The target is a DUF6922 domain-containing protein from Chloroflexota. Its binding site spans helices and loops, mixing aromatic side chains with acidic and basic ones.

Target sequence: MSSMASSENTTTIEHPSSTNKLPSYTHRFFWDVDPMQLEIDEHYRYVVERLLEYGDLPAVRWLLAFFSPQDIIPVLQTSRRLSPFSANYWALFFDVNKENILCLSTPSLREPKPIWPY

The starting binder is a nanobody of 118 residues: QVQLVESGGGLVQAGGSLRLSCAASGSIFSINSMGWYRQAPGKERELVAAIPAEYDLTYYADSVKGRFTISRDNAKNTVYLQMNSLKPEDTAVYYCAADTAGYFGLYWGQGTQVTVSS

Computed backbone of the complex, before any changes:
């Protein structure tokens, strides 16, 4: 078992003091809202969920720099909105037991993917 | 698999109102967002309004801001589009769409015609 999750509290990525808004290069992953309306501190679960599932490399690098594992891991574990592929990747990345991840341990959330409808 | 059923379209005079409904069924717990697209003859399908599954946040196209309101009734798994102050240029087939955590794209309803006469 990795001890990094319990010790990362001592390593804090410096957040820009005025930033409670998403970087512009992440906005395209939030098509169902106006990204300028997002307040990171108020909507952090939504931000984390969306970028874990859909983010490209720059967006993911921002996510990992901005949030600590203490912020991200609970979202990974309790989210109902991650695909099995994303959940498995991040379980490995954070060294989280897959049994503690709702999207991997709940049969109804692991239903077969739909056939491409078009 | 998600099924989407729209209702509420029709013919209305300019300045009038309509309320569209989209009922979701099936694997609804995997839905990340729902929204309304529209397609007028000879034009590309455009996103009109959207709402994420868990948050009171919304997106509106500039052409409908202040006139259209999207809302969700989670008990009924239904999303509504209240369309006020309708204009002839709002004439289109309106499609409900849902995004899920999978890679199979959007689920679409069959569409409902909205016709605004001058």
């Amino acid at each position: 078992m990795s001890s990094m999750a319990s010790s990362e509290n001592t390593t804090t990525i410096e957040h820009p003091s005025s930033t409670n808004k998403l970087p512009s290069y992440t906005h395209r992953f939030f098509w169902d809202v106006d990204p300028m309306q997002l307040e990171i501190d108020e909507h952090y679960r939504y931000v984390v969920e969306r970028l874990l599932e859909y983010g490209d490399l720059p967006a993911v690098r921002w996510l990992l720099a901005f949030f600590s594992p203490q912020d991200i891991i609970p979202v990974l574990q309790t989210s109902r909105r991650l695909s099995p592929f994303s959940a498995n990747y991040w379980a490995l990345f954070f060294d989280v037991n897959k049994e503690n991840i709702l999207c991997l341990s709940t049969p109804s959330l692991r239903e077969p993917k739909p056939i491409w409808p078009y | 698999q998600v099924q989407l059923v729209e209702s509420g379209g029709g013919l209305v005079q300019a300045g009038g109102s309509l309320r569209l409904s989209c009922a979701a069924s099936g694997s609804i717990f995997s839905i990340n967002s729902m929204g309304w697209y529209r397609q007028a003859p000879g034009k590309e399908r455009e996103l009109v309004a959207a709402i994420p599954a868990e948050y009171d946040l919304t997106y509106y196209a500039d052409s409908v801001k202040g006139r259209f309101t999207i809302s969700r009734d989670n008990a009924k798994n239904t999303v509504y589009l209240q369309m006020n102050s309708l204009k002839p240029e709002d004439t289109a087939v309106y499609y409900c769409a849902a995004d899920t955590a999978g890679y199979f794209g959007l689920y679409w309803g069959q569409g409902t015609q909205v016709t605004v006469s001058s």

Numbering runs sequentially along each chain, and residues belong to the binder unless marked as the target's. Each step mutates the parent sequence, meaning the best design so far. All structures and outcomes here are computed from predicted interfaces, not measured.

## Step 1: A101R+Y103R

In CDR3, A101 rests against target L82 and S83, while Y103 makes no lasting contact. What happens when both become arginine?

Result: The pair is expected to enhance affinity and joins the parent sequence. R101 hydrogen-bonds to the backbone of target R80, L82 and L109, while R103 stays free. The binder shifts, adding contacts with target W31 and losing others at F29 and T58. R101 probably helps by reaching backbone carbonyls, though this step does not isolate it.

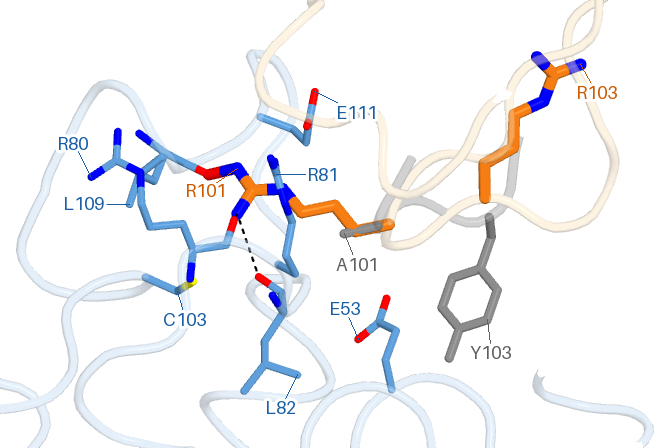
A101R+Y103R near target R80, L82 and L109, with old side chains gray, new ones orange and target residues blue. Here and below, any dashes link polar atoms that lie close in one sampled model; the description keeps to bonds found in a majority of the models.

## Step 2: Y59L+T100L

Y59 in CDR2 lies against target D32 and V33, and T100 in CDR3 makes a backbone hydrogen bond with target Y54. How does leucine fare at both positions?

Result: Affinity is expected to be greatly reduced, and no reliable binding arrangement emerges. Leucine may be a poor substitute for the broad ring at 59, although T100L could also contribute.

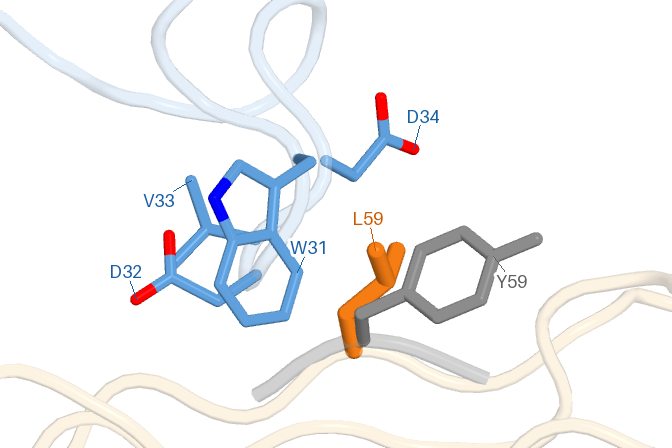
Y59L beside target D32, V33 and D34.

## Step 3: Y55F+G102S

Y55 in CDR2 leans on target Y46 and hydrogen-bonds to target E49. G102 in CDR3 has a backbone hydrogen bond with target E53. What follows from removing one hydroxyl and introducing another?

Result: These mutations are expected to reduce affinity sharply, leaving the binder's placement uncertain. Phenylalanine cannot make tyrosine's hydrogen bond, and serine may restrict a backbone that needs glycine's freedom.

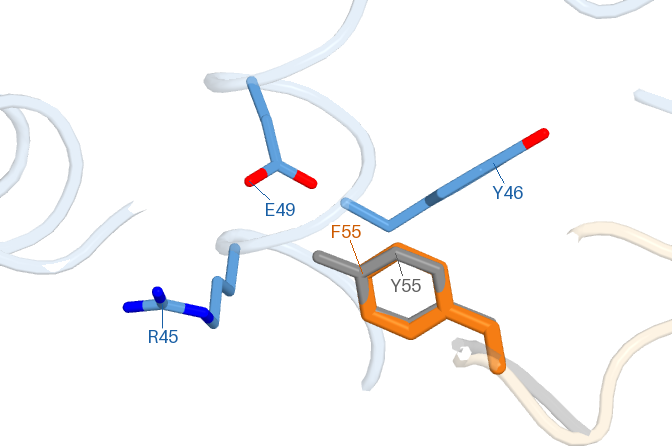
Y55F with target R45, Y46 and E49.

## Step 4: F29L+R101I

F29 in CDR1 has a backbone hydrogen bond with target R81, and R101 bonds to the backbone of target R80, L82 and L109. What do branched hydrophobic residues do here?

Result: They are expected to reduce affinity. L29 keeps its bond, but I101 only rests against target R81 and S83, and the backbone bonds at T100 and G102 disappear. This suggests that arginine helps anchor CDR3.

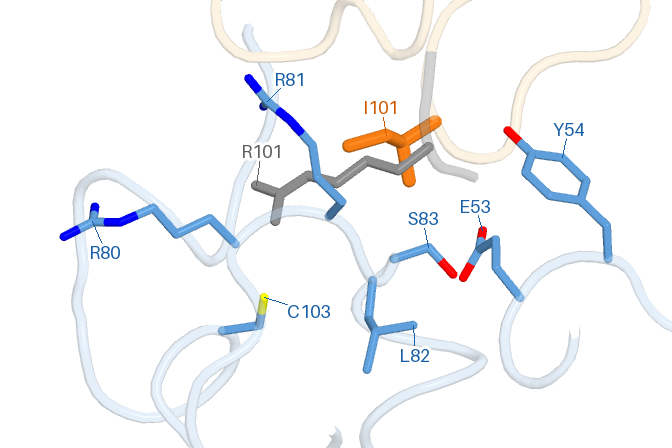
R101I among target R80, R81, L82 and S83.

## Step 5: T100M+G102Y

T100 and G102 make backbone hydrogen bonds with target Y54 and E53, respectively. How does CDR3 respond to larger side chains?

Result: A large reduction in affinity is expected, and the complex cannot be modelled with confidence. The extra bulk may distort the loop that presents those backbone groups.

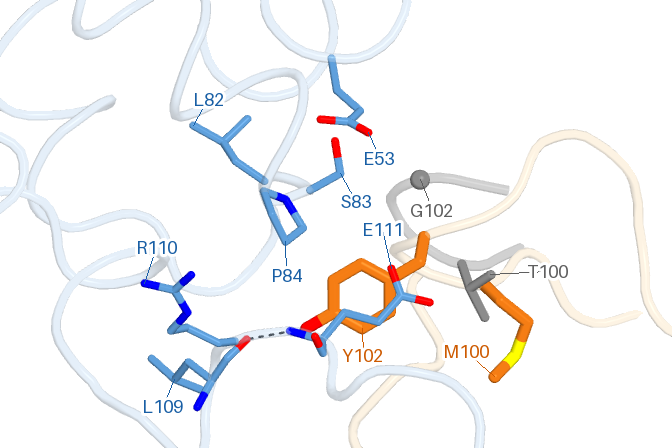
T100M+G102Y near target E53, L82 and L109.

## Step 6: F29S+Y107L

F29 meets target R81 through a backbone hydrogen bond, while Y107 in CDR3 has no stable partner on the target. What is the effect of removing both rings?

Result: This change is expected to enhance affinity, and both mutations carry forward. S29 only grazes target R80, R81 and S108. Elsewhere, framework Y37 settles against target W31, and Y59 leaves target D32. The contacts at the mutated positions do not explain the gain.

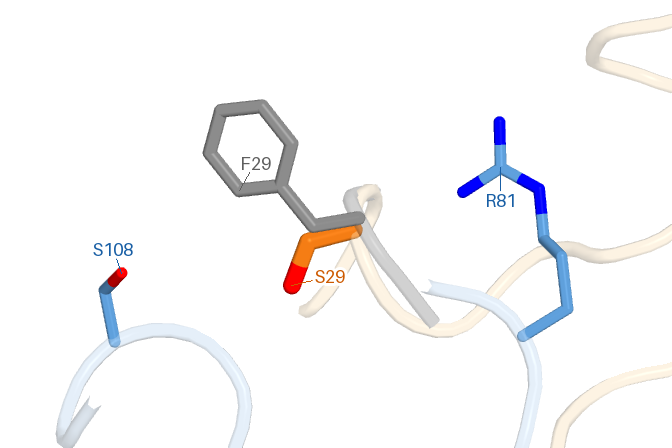
F29S with target R81 and S108.

## Step 7: S33D+F104M

S33 in CDR1 nestles against target W31 and D32 and hydrogen-bonds to target D32 and R50. F104 in CDR3 touches target Y54. What do aspartate and methionine bring?

Result: The pair is expected to reduce affinity severely, with no dependable pose. Aspartate could be repelled by target D32, and losing the ring at 104 may add to the cost.

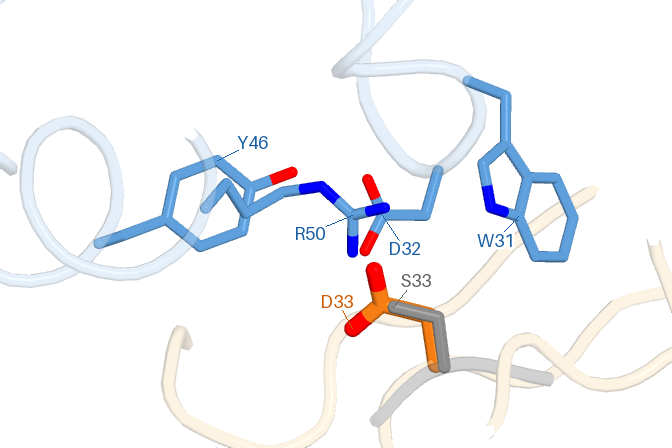
S33D overlaid on the parent's pose, near target D32 and R50.

## Step 8: S33Y+L57Y

S33 sits by target W31, D32 and R50, while L57 in CDR2 contacts target V33, H43 and Y46. What if both become tyrosine?

Result: Greatly reduced affinity is expected, and the binder finds no convincing position. Either ring may be too large for the space available.

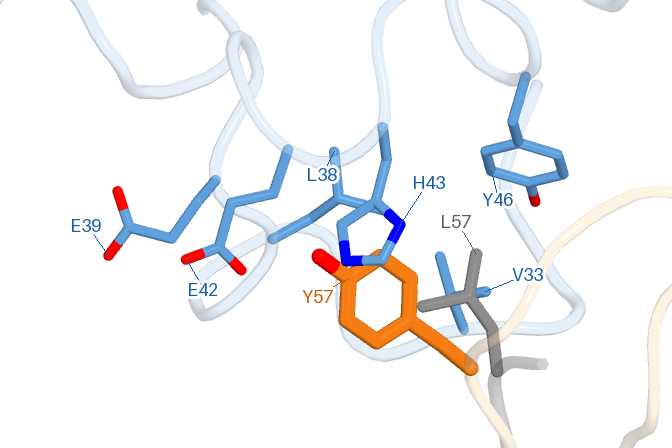
L57Y laid onto the parent's pose, beside target V33, H43 and Y46.

## Step 9: S33T+Y59L

S33 hydrogen-bonds to target D32 and R50, and Y59 now lies along target V33 and D34. Threonine keeps a hydroxyl and leucine keeps a nonpolar surface, so how do they compare?

Result: Together they are expected to reduce affinity substantially, and the contacts cannot be trusted. Y59L recurs from step 2, making it a suspect, but threonine's extra methyl might also crowd position 33.

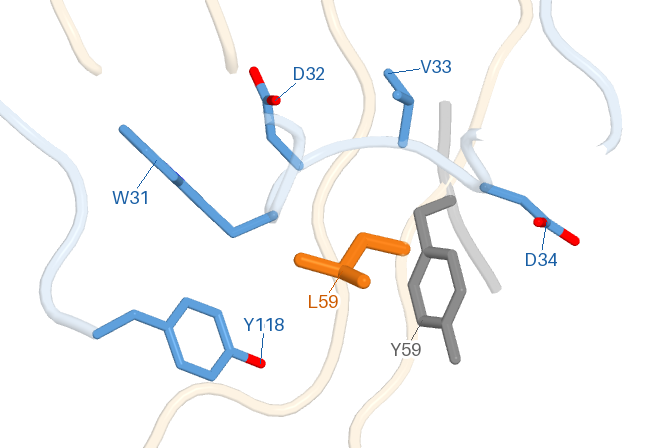
Y59L near target W31, V33 and D34.

## Step 10: I31F+G35F

In CDR1, I31 brushes target R81 and G35 lies just within reach of target W31. What does phenylalanine make of these light contacts?

Result: The mutations are expected to reduce affinity by a wide margin, and no clear binding mode remains. A light contact need not mean spare room, and a ring at 35 could displace target W31.

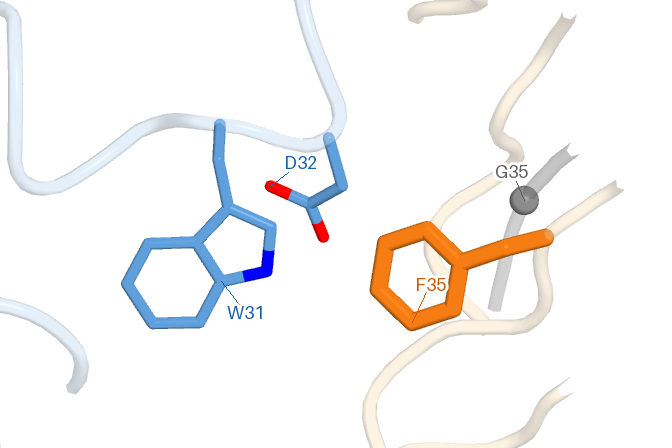
G35F beside target W31 and D32.

## Step 11: A50M+D99N

A50 in CDR2 touches target W31 and D32. D99 in CDR3 hydrogen-bonds to target W31 and forms a salt bridge with target R50. What comes of lengthening one and neutralizing the other?

Result: Expected affinity is much reduced, with the pose left unresolved. Asparagine cannot form the salt bridge and methionine may crowd the target loop, so either could be responsible.

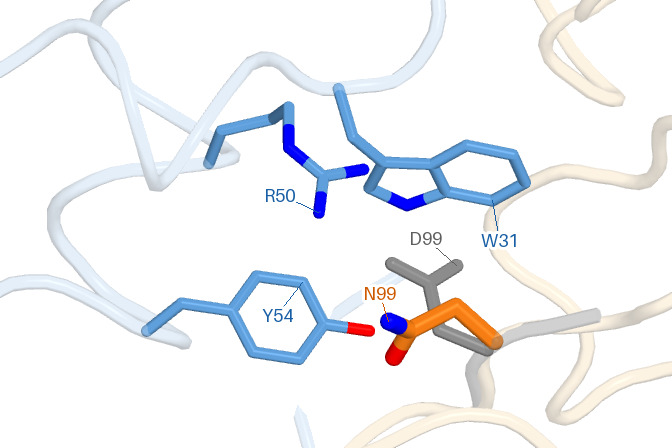
D99N superimposed on the parent's pose, with target W31, R50 and Y54.

## Step 12: Y55S+L57V

Y55 covers target R45, Y46 and E49, while L57 meets target V33, H43 and Y46. How does CDR2 do with smaller side chains?

Result: Shrinking both is expected to reduce affinity steeply, and no credible complex is predicted. The shorter residues probably leave the surface around target Y46 poorly covered.

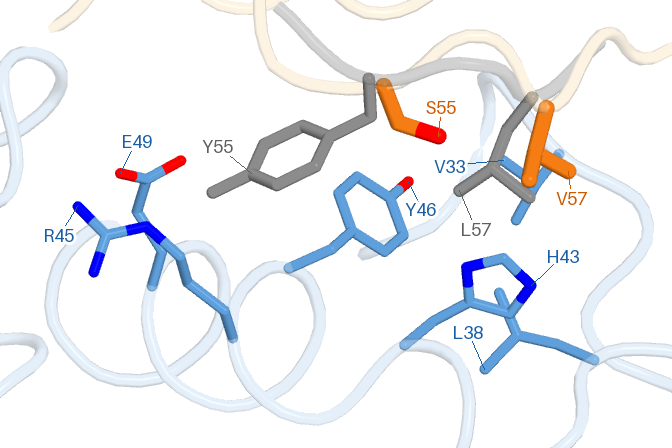
Y55S+L57V placed on the parent's pose, near target H43, Y46 and E49.

## Step 13: S29A+P52R

S29 skims target R80, R81 and S108, and P52 in CDR2 fits against target D32, V33 and Y46. What changes with alanine and arginine?

Result: Affinity is expected to be heavily reduced, and the binder's orientation becomes unclear. P52R seems the likelier cause, since it puts a long charged chain where a compact ring sits.

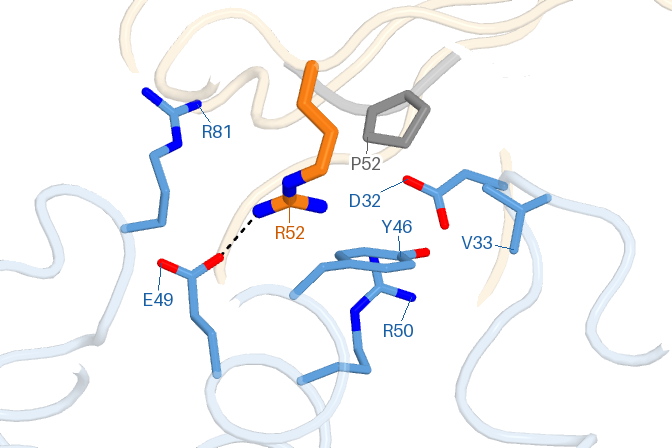
P52R among target D32, V33, Y46 and R50.

## Step 14: S33A+G102F

S33 hydrogen-bonds to target D32 and R50, and G102 has its backbone bond with target E53. What happens when the first loses its hydroxyl and the second gains a ring?

Result: The combination is expected to reduce affinity greatly and yields no trustworthy pose. Every replacement tried at either position accompanies a large loss, suggesting that both matter, though neither is changed alone.

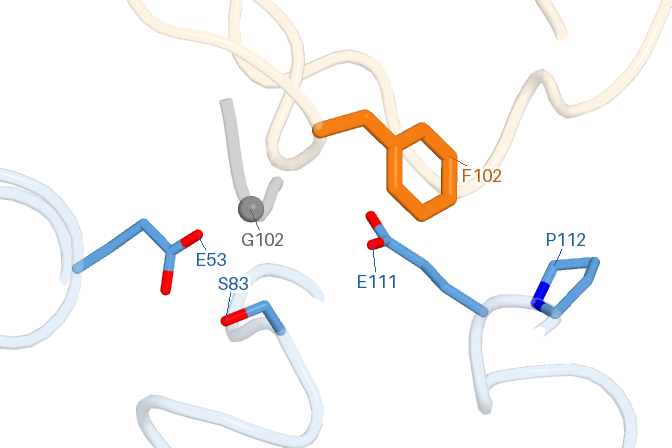
G102F overlaid on the parent's pose, by target E53, S83 and E111.

## Step 15: Y55N+Y59F

Y55 lies across target R45, Y46 and E49, hydrogen-bonding to the last, and Y59 contacts target V33 and D34. How do asparagine and phenylalanine compare with these tyrosines?

Result: Reduced affinity is expected. N55 hardly reaches target Y46, while F59 sits against target D32 and V33, so the loss plausibly comes from position 55. That a pose survives without Y55 also hints that G102S and L57V contribute to the larger losses in steps 3 and 12.

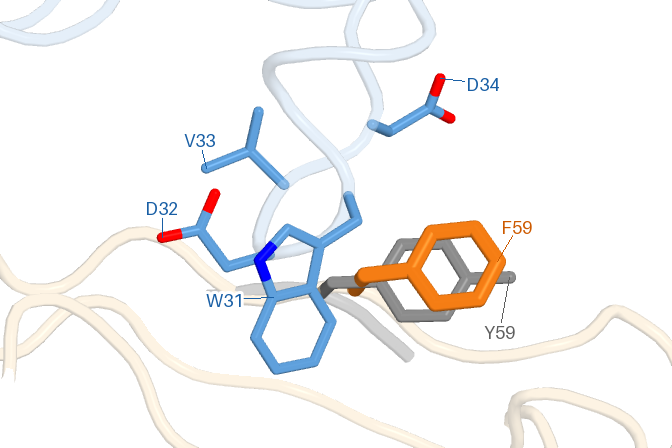
Y59F with target D32, V33 and D34.

## Step 16: I31V+A53R

I31 in CDR1 and A53 in CDR2 both make only glancing contact with target R81. What is the effect of trimming one and giving the other a positive charge?

Result: The pair is expected to enhance affinity and enters the parent sequence. V31 makes a backbone hydrogen bond with target R81, Y59 regains target D32, and P52 loses target V33. R53 sits near the like charge of target R81, normally unfavorable, so the contacts explain the gain only partly.

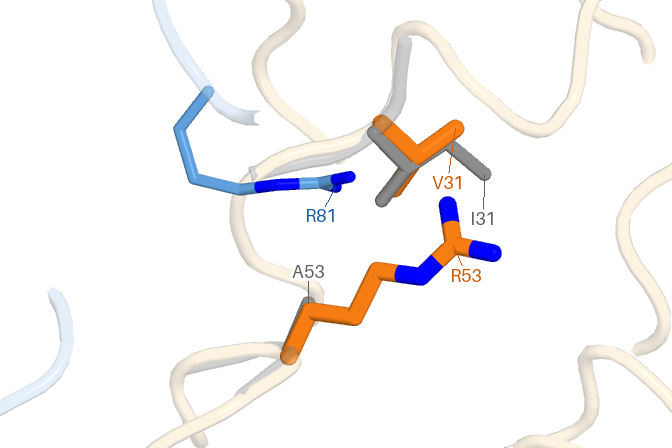
I31V+A53R around target R81.

## Step 17: T58I+Y59L

In CDR2, T58 lightly touches target D32, V33 and D34, and Y59 presses against the same stretch. How do two aliphatic residues suit this loop?

Result: They are expected to reduce affinity drastically, with no well-defined complex. Y59L again accompanies a large loss with a different partner mutation, which points to a need for a ring here.

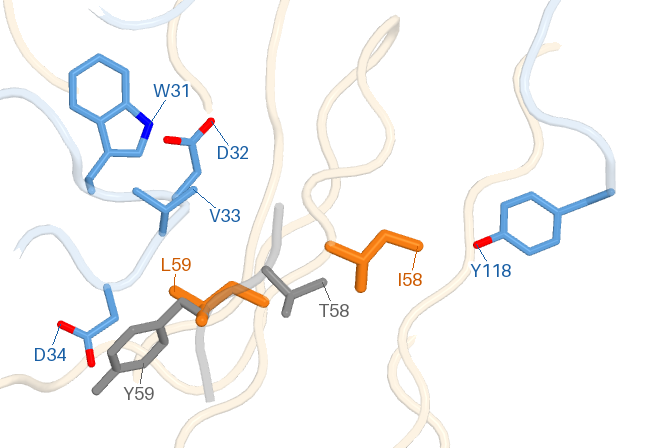
T58I+Y59L alongside target D32, V33 and D34.

## Step 18: V31I+D99K

V31 has a backbone hydrogen bond with target R81, and D99 engages target W31 and R50. What follows from restoring isoleucine and reversing the charge at 99?

Result: A severe reduction in affinity is expected, and the binder cannot be placed reliably. Earlier parents accommodate I31, so the likelier cause is lysine facing the positive charge of target R50.

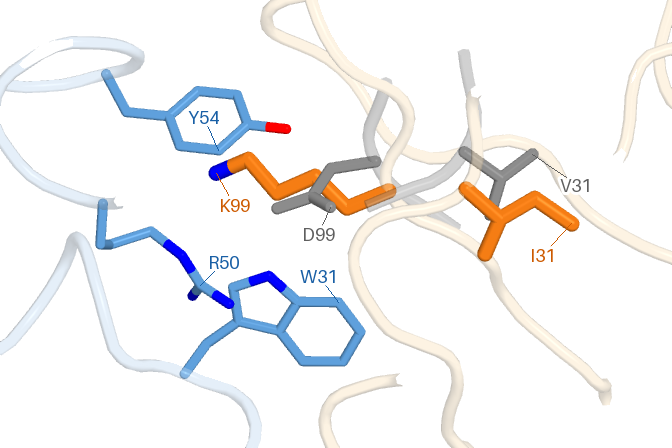
V31I+D99K with target W31, R50 and Y54.

## What the target favors

The best design carries F29S+I31V+A53R+A101R+Y103R+Y107L, from steps 1, 6 and 16. Together these mutations are expected to enhance affinity greatly over the start, with moderate confidence in the predicted interface.

Final sequence: QVQLVESGGGLVQAGGSLRLSCAASGSISSVNSMGWYRQAPGKERELVAAIPREYDLTYYADSVKGRFTISRDNAKNTVYLQMNSLKPEDTAVYYCAADTRGRFGLLWGQGTQVTVSS

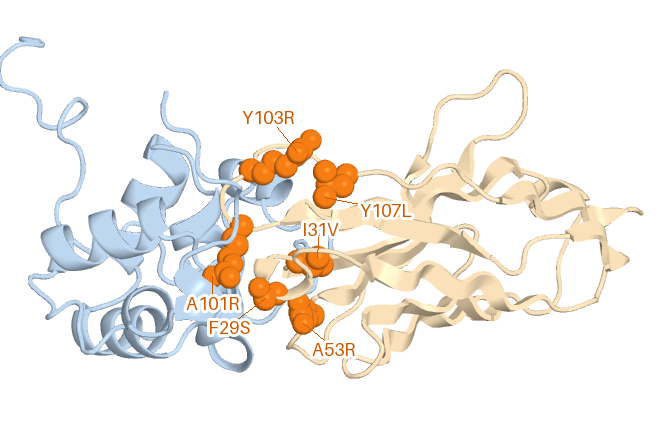
The final complex, with the target pale blue, the binder pale orange and side chains that differ from the start as orange spheres.

In CDR3, the predictions favor an acid at 99 to pair with target R50 and W31, arginine at 101 to reach the backbone of target L82 and L109, and T100 and G102 for backbone bonds with target Y54 and E53.

Around target W31 and D32, they favor compact residues: serine at 33, with its hydroxyl, plus G35, A50 and P52. Y37, L47 and L106 complete the packing around that tryptophan. In CDR2, they favor Y55 and L57 over target Y46, and an aromatic ring at 59 along target D32 to D34. V31, N32 and E54 hold target R81 through hydrogen bonds and a salt bridge.

The predictions argue against enlarging the compact residues or G102, removing the charge at 99, shortening 55 and 57, or placing leucine at 59. Because mutations come in pairs, each preference is an inference. Apart from position 101, the retained changes fall where side chains previously had little hold on the target, so the predictions favor keeping the central contacts and varying their edges.